# Fitting a helical minibinder to a DUF1330 protein

A phenylalanine projects from a helix of the target, a DUF1330 domain-containing protein from Rhodobacterales. Around it lie hydrophobic side chains, several acidic ones and, to one side, two arginines. A 72-residue minibinder lays two helices across this site.

Target sequence: MEDEFGQSFVNSPPFHRDGPKRGYWVISIRILDEARYFTYLEAAIDAIDSLGGRMVIRSPEVIVGVGTPKPRLVVVEFGSLADAQKAFEDIAQQTAMLLYEGIAEYDLAIVEGYDDFG

Starting binder sequence: NKEEELEKLIRKFENIAEFYAESLESIVEKHENEGMSDEEFEESLEKLGKSFLEYKEKIVKKFEEVLKREEQ

The two are predicted to dock like this:
Amino acid sequence: MEDEFGQSFVNSPPFHRDGPKRGYWVISIRILDEARYFTYLEAAIDAIDSLGGRMVIRSPEVIVGVGTPKPRLVVVEFGSLADAQKAFEDIAQQTAMLLYEGIAEYDLAIVEGYDDFG
Amino acid sequence: NKEEELEKLIRKFENIAEFYAESLESIVEKHENEGMSDEEFEESLEKLGKSFLEYKEKIVKKFEEVLKREEQ
């Protein structure tokens, strides 16, 4: 692969993608009660599957560059921001219970991918 | 179709089994390095094992149900 060997790797703008921008859950987690978190994970996997999501980063360990990030990072990709939002609606109540009952400390952000479709 | 359903069940089980293994490691680390008592350690392992066993039974039942269907 490569780059400057007879193919501009893309011609360039190499970072444009065709098609609609993807949606993402970006999640950082500290699990406090693994057994109770288990039920939430089952529901989250069902929500991801129902809208064609896929886990693109799943890290049980985070290498700290600076600061104090939580010890687990997960990123889930969906076909669109709307899909990511809808999938979260399916588990929002369970997510609230995790925080209320001290089962996990976590942040979940729902964001759109960085692409230019024209 | 039946094959796609079975593949989804297998993938789901694999994801949950990975979480179980990671959770065992986390509980061991808490016991070794973060002050979890012996009693808390045994209770945590027992609760986690029970949760995984219940999930496994659910998945096996679903797998058996898919296998029993007539093929189309």
């Amino acid at each position: 692969m490569e780059d400057e060997f007879g193919q501009s790797f893309v011609n360039s703008p190499p970072f444009h993608r065709d098609g609609p921008k993807r949606g993402y859950w970006v999640i950082s987690i500290r699990i406090l009660d693994e057994a109770r978190y288990f039920t939430y994970l089952e529901a989250a996997i069902d929500a991801i599957d129902s809208l064609g999501g896929r886990m693109v980063i799943r890290s049980p360990e985070v290498i700290v560059g600076v600061g104090t990030p939580k010890p687990r990072l997960v990123v889930v990709e969906f076909g669109s921001l709307a899909d990511a939002q809808k999938a979260f609606e399916d588990i929002a109540q369970q997510t609230a219970m995790l925080l209320y009952e001290g089962i996990a400390e976590y942040d979940l952000a729902i964001v759109e991918g960085y692409d230019d479709f024209g | 179709n039946k094959e796609e359903e079975l593949e989804k069940l297998i993938r789901k089980f694999e994801n949950i089994a990975e979480f179980y293994a990671e959770s065992l490691e986390s509980i061991v680390e808490k016991h070794e390095n973060e002050g979890m008592s012996d009693e808390e350690f045994e209770e945590s392992l027992e609760k986690l094992g029970k949760s995984f066993l219940e999930y496994k039974e659910k998945i096996v039942k679903k797998f058996e149900e898919v296998l029993k269907r007539e093929e189309q």

All structures and binding effects here are computed rather than measured, so they may be mistaken. Each candidate mutates the incumbent, the best binder so far, and its mutations carry forward only if it takes over that role.

## Candidate 1

Problem: Binder Ile16 touches target Phe38, Leu41 and Ile45, binder Lys30 pairs with target Glu34, and binder Phe52 meets target Phe38. Would arginine in place of Ile16, serine in place of Lys30 and tyrosine in place of Phe52 be a gain or a loss?

Solution: A predicted loss, with no reliable placement on the target. Burying arginine's charge may be costly, but the three effects cannot be separated.

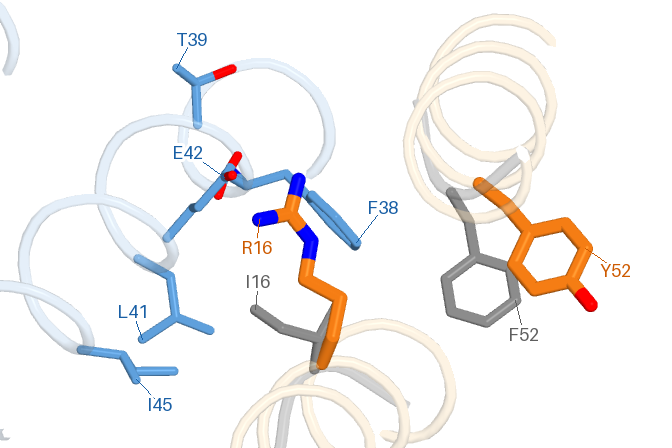
Arg16 and Tyr52 (orange) are overlaid on the earlier pose, with the old side chains gray and target Phe38, Leu41 and Ile45 blue. Each close-up shows one of several predicted models, with close polar atoms joined by dashes; the text counts only contacts that most of the models share.

## Candidate 2

Problem: Lys47, on the binder's second helix, only grazes target Ala35. Is alanine in place of Lys47 harmful or helpful?

Solution: Helpful, by prediction, and this becomes the incumbent. Alanine also just grazes that residue, while binder Ile27 gains contact with target Glu34. Trimming the lysine may let the helices settle differently.

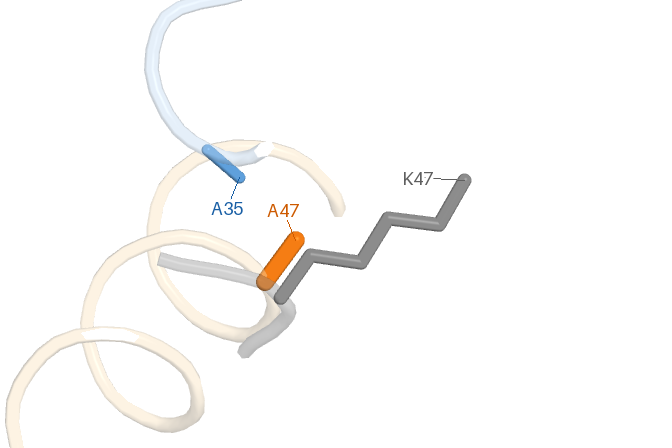
Alanine in place of Lys47 appears beside target Ala35.

## Candidate 3

Problem: Phe19, on the binder's first helix, nestles among target Ile31, Tyr37, Phe38, Leu41 and Arg72. Does tyrosine in place of Phe19 make a better binder?

Solution: No, it is predicted to be poorer. The ring keeps target Phe38 and Leu41 but trades the others for Ile45 and Arg58. Its added hydroxyl probably suits the original, largely nonpolar niche less well.

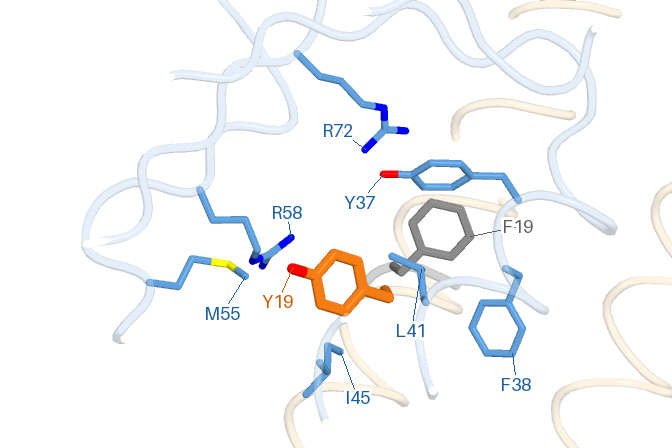
Tyrosine in place of Phe19 appears with target Tyr37, Phe38, Leu41 and Arg58.

## Candidate 4

Problem: Leu48, on the binder's second helix, rests against target Glu34 and Phe38. Does alanine in place of Leu48 leave binding intact?

Solution: No, predicted binding is severely impaired, and no dependable pose emerges. A methyl group is probably too short to cover the target's aromatic ring.

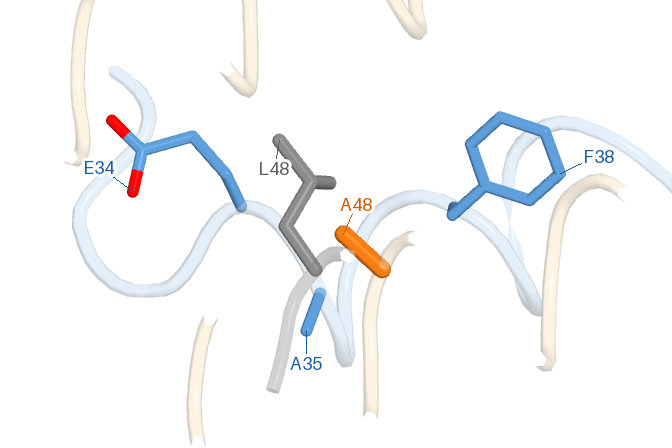
Alanine in place of Leu48 appears with target Glu34, Ala35 and Phe38.

## Candidate 5

Problem: Farther along that helix, binder Lys58 forms a salt bridge with target Glu42. Is asparagine in place of Lys58 likely to strengthen binding?

Solution: No, it is expected to weaken it. Asparagine finds no lasting partner, and binder Lys12 loses target Ile45. The shorter, neutral amide presumably cannot replace lysine's attraction to the acid.

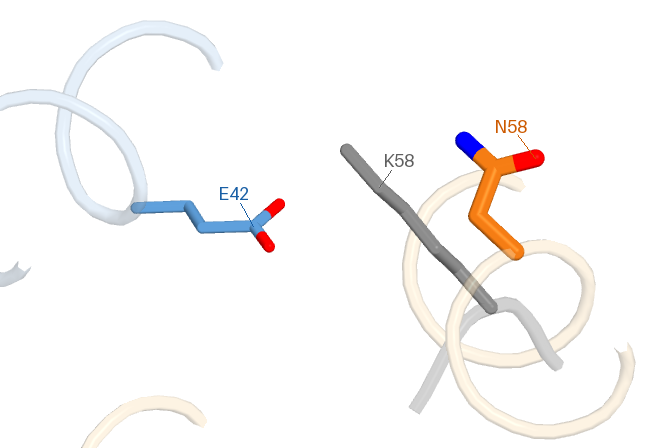
Asparagine in place of Lys58 appears with target Glu42.

## Candidate 6

Problem: Glu22, on the binder's first helix, bridges target Arg58 and Arg72 and touches Pro60. Could tyrosine in place of Glu22 boost affinity?

Solution: No, computed affinity falls. Tyrosine lies against target Pro60 and Arg72, but both salt bridges vanish, and binder Phe19 loses target Ile31, Tyr37 and Phe38. Ring packing seems only a partial substitute for charge.

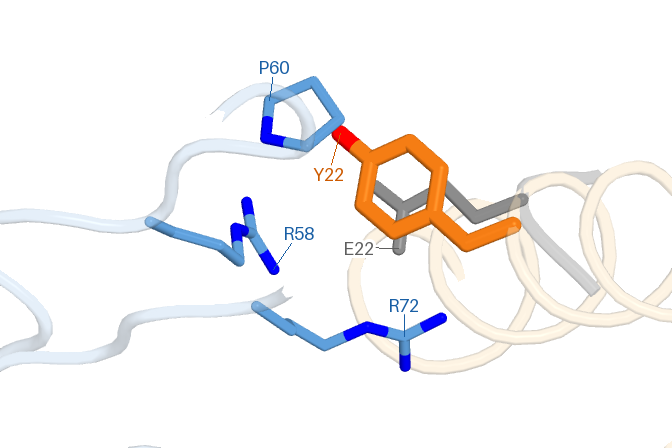
Tyrosine in place of Glu22 appears with target Arg58, Pro60 and Arg72.

## Candidate 7

Problem: The incumbent's Glu22 still pairs with both target arginines. Would histidine in place of Glu22 be a gain or a loss?

Solution: A large predicted loss, leaving the binder's position uncertain. Histidine is mostly neutral and probably offers two positive charges little attraction.

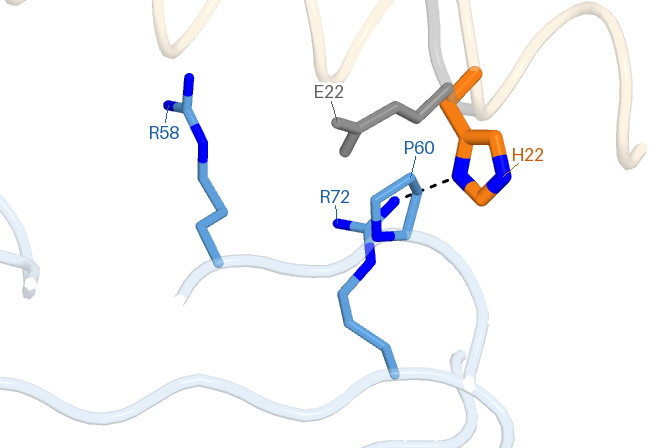
Histidine in place of Glu22 appears with target Arg58, Pro60 and Arg72.

## Candidate 8

Problem: Late in the first helix, binder Lys30 pairs with target Glu34 and hydrogen-bonds to the backbone of target Ile31. Is valine in place of Lys30 harmful or helpful?

Solution: Harmful in the model. Valine makes no persistent contact. Binder Phe19 shifts from target Ile31 and Tyr37 to Met55 and Arg58, and binder Ile16 loses target Phe38. A new hydrogen bond from binder Ser23 to target Glu34 apparently cannot replace the lysine's anchoring.

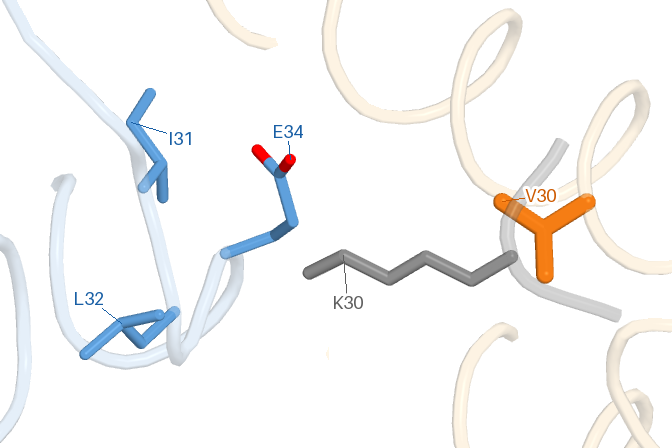
Valine in place of Lys30 appears with target Ile31, Leu32 and Glu34.

## Candidate 9

Problem: Binder Glu22 reaches from its helix to target Arg58, Pro60 and Arg72. Does alanine in place of Glu22 make a better binder?

Solution: No, a far poorer one is predicted, without a trustworthy pose. Alanine favors helices, but that seems not to offset losing the carboxylate.

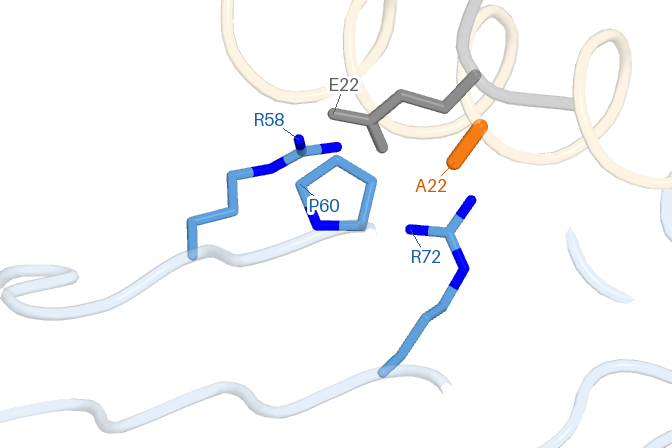
Alanine in place of Glu22 is overlaid on the earlier pose near target Arg58, Pro60 and Arg72.

## Candidate 10

Problem: In the incumbent's first helix, Ile16 touches target Phe38, Glu42 and Ile45. Does methionine in place of Ile16 leave binding intact?

Solution: Yes, predicted binding improves greatly, making this the incumbent. Methionine contacts target Phe38, Leu41 and Glu42, although binder Lys12 loses target Ile45 and binder Ser51 loses target Phe38. A flexible, unbranched chain may follow this surface better than isoleucine.

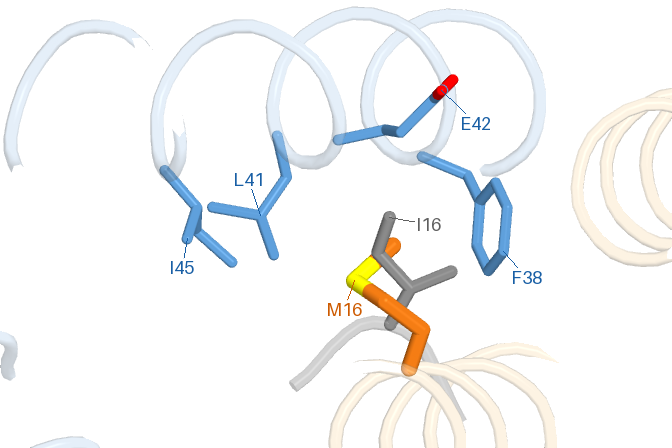
Methionine in place of Ile16 appears with target Phe38, Leu41, Glu42 and Ile45.

## Candidate 11

Problem: Binder Glu18 pairs with target Arg58, binder Ser51 hydrogen-bonds to target Thr39 and the Ala35 backbone, and binder Val66 has no regular target contact. Are aspartate in place of Glu18, leucine in place of Ser51 and alanine in place of Val66 likely to strengthen binding?

Solution: No, much weaker binding is predicted, with no convincing arrangement. A shorter acid, lost hydrogen bonds or altered packing within the binder could each contribute.

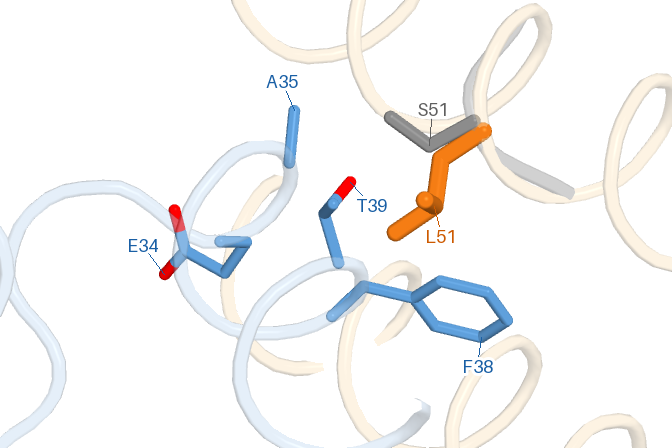
Leucine in place of Ser51 is overlaid on the earlier pose near target Ala35, Phe38 and Thr39.

## Candidate 12

Problem: Ser23, on the binder's first helix, sits against target Glu34. Could glycine in place of Ser23 boost affinity?

Solution: No, modelled affinity drops sharply. Glycine only brushes target Glu34 and Phe38, binder Phe19 slides from target Ile31 and Tyr37 toward Ile45 and Arg58, and binder Leu48 loses target Ala35. Glycine may both leave a gap and loosen the helix.

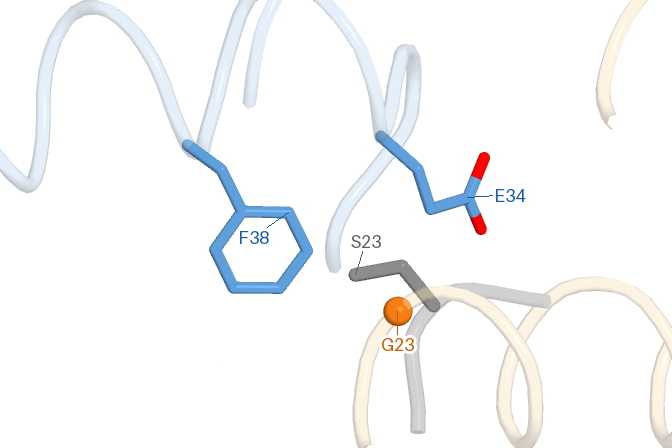
Glycine in place of Ser23 appears with target Glu34 and Phe38.

## Candidate 13

Problem: Binder Leu48 now lies against target Ala35 and Phe38. Would phenylalanine in place of Leu48 be a gain or a loss?

Solution: A large computed loss. The ring keeps both partners and adds target Glu34, but binder Lys30 and Ser51 lose hydrogen bonds to the target backbone at Leu32 and Ala35, respectively. Since alanine also fares badly, this position seems to need intermediate bulk.

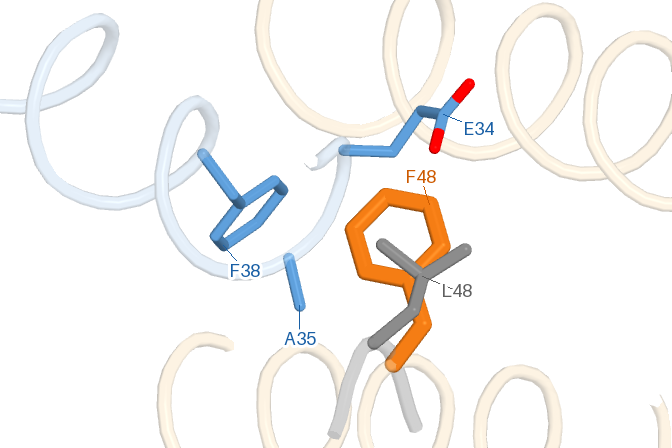
Phenylalanine in place of Leu48 appears with target Glu34, Ala35 and Phe38.

## Candidate 14

Problem: Binder Glu22 holds the target arginines, while binder Ser23 and Lys30 meet target Glu34, the lysine also bonding to nearby backbone. Are tryptophan in place of Glu22, histidine in place of Ser23 and phenylalanine in place of Lys30 harmful or helpful?

Solution: Very harmful, by prediction, with no credible docking. Lost salt bridges and added bulk are plausible causes, though no single mutation can be blamed.

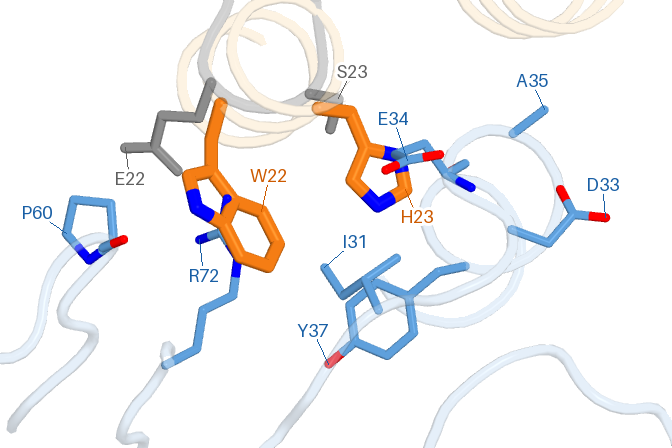
Binder Trp22 and His23 are overlaid on the earlier pose near target Glu34, Tyr37, Pro60 and Arg72.

## Candidate 15

Problem: Binder Asn15 lacks a stable target partner, binder Ser51 bonds to target Ala35 and Thr39, and binder Tyr55 touches target Phe38 and Glu42. Do isoleucine in place of Asn15, asparagine in place of Ser51 and phenylalanine in place of Tyr55 make a better binder?

Solution: Yes, a far better one is predicted, and it becomes the incumbent. Ile15 reaches target Ile45, Asn51 keeps the backbone bond to target Ala35 while touching Phe38, and Phe55 retains tyrosine's partners. Binder Lys12 and Met16 also pick up target Ile45. Broader hydrophobic coverage may explain the gain, which belongs to the trio jointly.

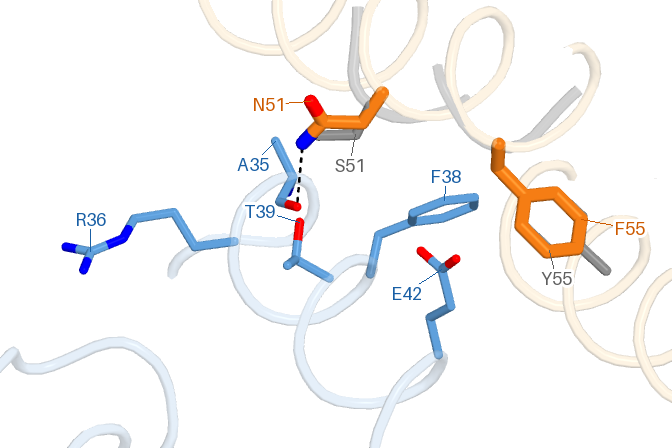
The new binder residues Asn51 and Phe55 appear with target Ala35, Phe38, Thr39 and Glu42.

## Candidate 16

Problem: Ile15, on the binder's first helix, touches only target Ile45. Does phenylalanine in place of Ile15 leave binding intact?

Solution: No, predicted binding suffers. Yet the ring adds target Leu41, Met55 and Arg58, and binder Lys8 gains a salt bridge to target Asp49. The contacts do not explain this result.

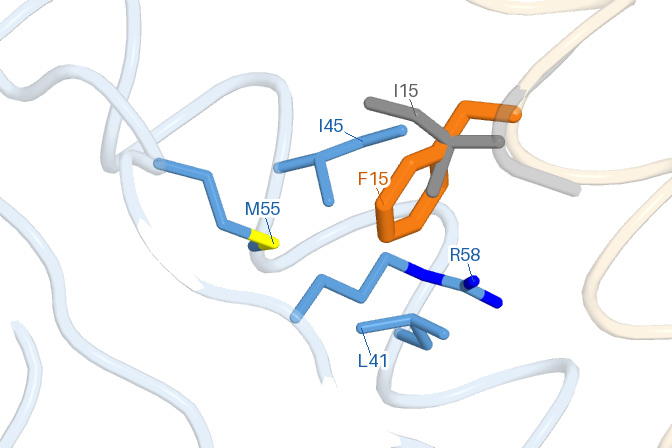
Phenylalanine in place of Ile15 appears with target Leu41, Ile45, Met55 and Arg58.

## Candidate 17

Problem: Binder Glu22 continues to bridge target Arg58 and Arg72. Is asparagine in place of Glu22 likely to strengthen binding?

Solution: No, far weaker binding is expected. The binder adopts a different pose, with asparagine merely skimming target Tyr40 and Ala96. Polarity without negative charge appears insufficient here.

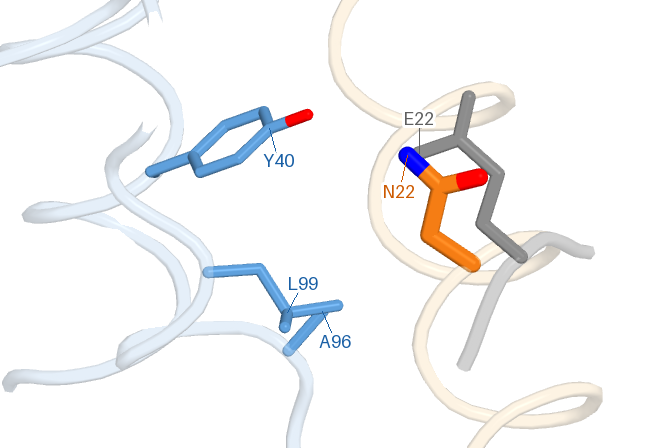
Asparagine in place of Glu22 appears near target Tyr40, Ala96 and Leu99, with the old binder overlaid on the new pose.

## Candidate 18

Problem: Glu29, on the binder's first helix, makes no sustained target contact. Could aspartate in place of Glu29 boost affinity?

Solution: No, predicted affinity stays about level, and the incumbent remains. Aspartate is equally unengaged, so shortening this acid probably matters little.

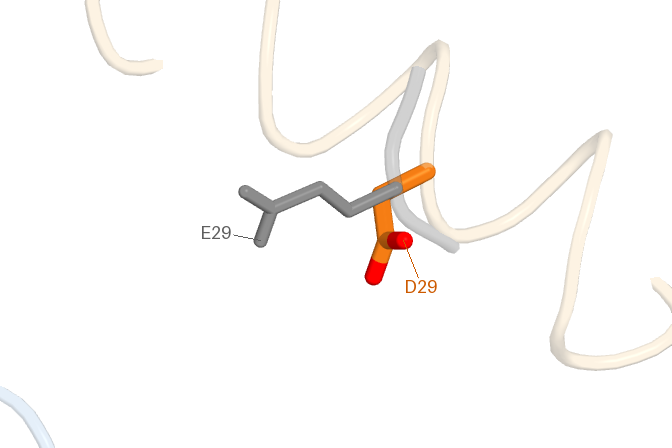
Aspartate in place of Glu29 appears with no target residue close enough to draw.

## Candidate 19

Problem: Binder Met16 lies across target Phe38, Leu41, Glu42 and Ile45. Would arginine in place of Met16 be a gain or a loss?

Solution: A large predicted loss. Arginine keeps those partners and hydrogen-bonds to the backbone of target Phe38. Binder Lys12 gains a salt bridge to target Asp49, but it and binder Phe55 lose target Glu42. The cost of burying a charge probably outweighs the new bonds.

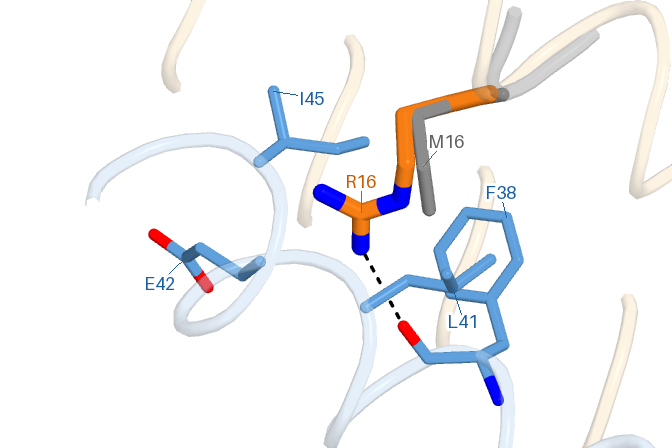
Arginine in place of Met16 appears with target Phe38, Leu41, Glu42 and Ile45.

## What this target wants

The best design is candidate 15, predicted to bind far better than the start. It carries Ile15, Met16, Ala47, Asn51 and Phe55.

Final binder sequence: NKEEELEKLIRKFEIMAEFYAESLESIVEKHENEGMSDEEFEESLEALGKNFLEFKEKIVKKFEEVLKREEQ

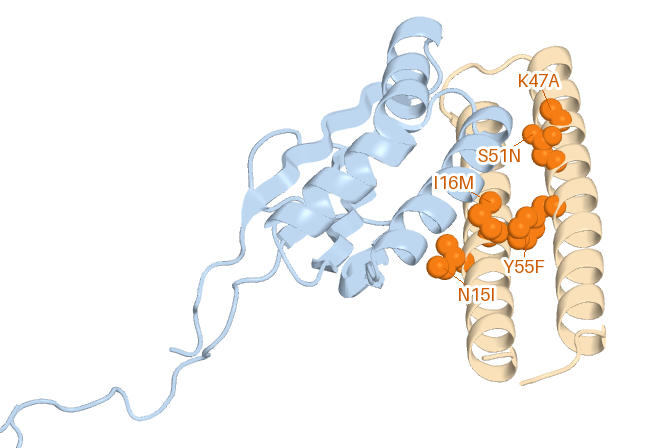
The final complex shows the target in pale blue, the binder in pale orange and the side chains changed from the start as orange spheres.

The predictions favor a closely fitted hydrophobic cover over target Phe38, Leu41 and Ile45. On the binder, that means flexible methionine at 16, phenylalanine at 19 and medium-sized leucine at 48, with Phe52 alongside. Ile15, Asn51 and Phe55 are favored as a set, and alanine is preferred to lysine at 47.

Around that core, they favor complementary charges. Binder Glu22, facing target Arg58 and Arg72, outperforms every replacement tried. Binder Lys30 and Lys58 suit target Glu34 and Glu42, respectively. The salt bridges from binder Lys12 to target Asp46 and binder Glu18 to target Arg58 persist, though neither is tested alone.

The binder changes they disfavor are neutralizing positions 22, 30 or 58, putting arginine at 16, adding a hydroxyl at 19, using glycine at 23, shrinking 48, and placing phenylalanine at 15 or 48, even when its ring touches more of the target.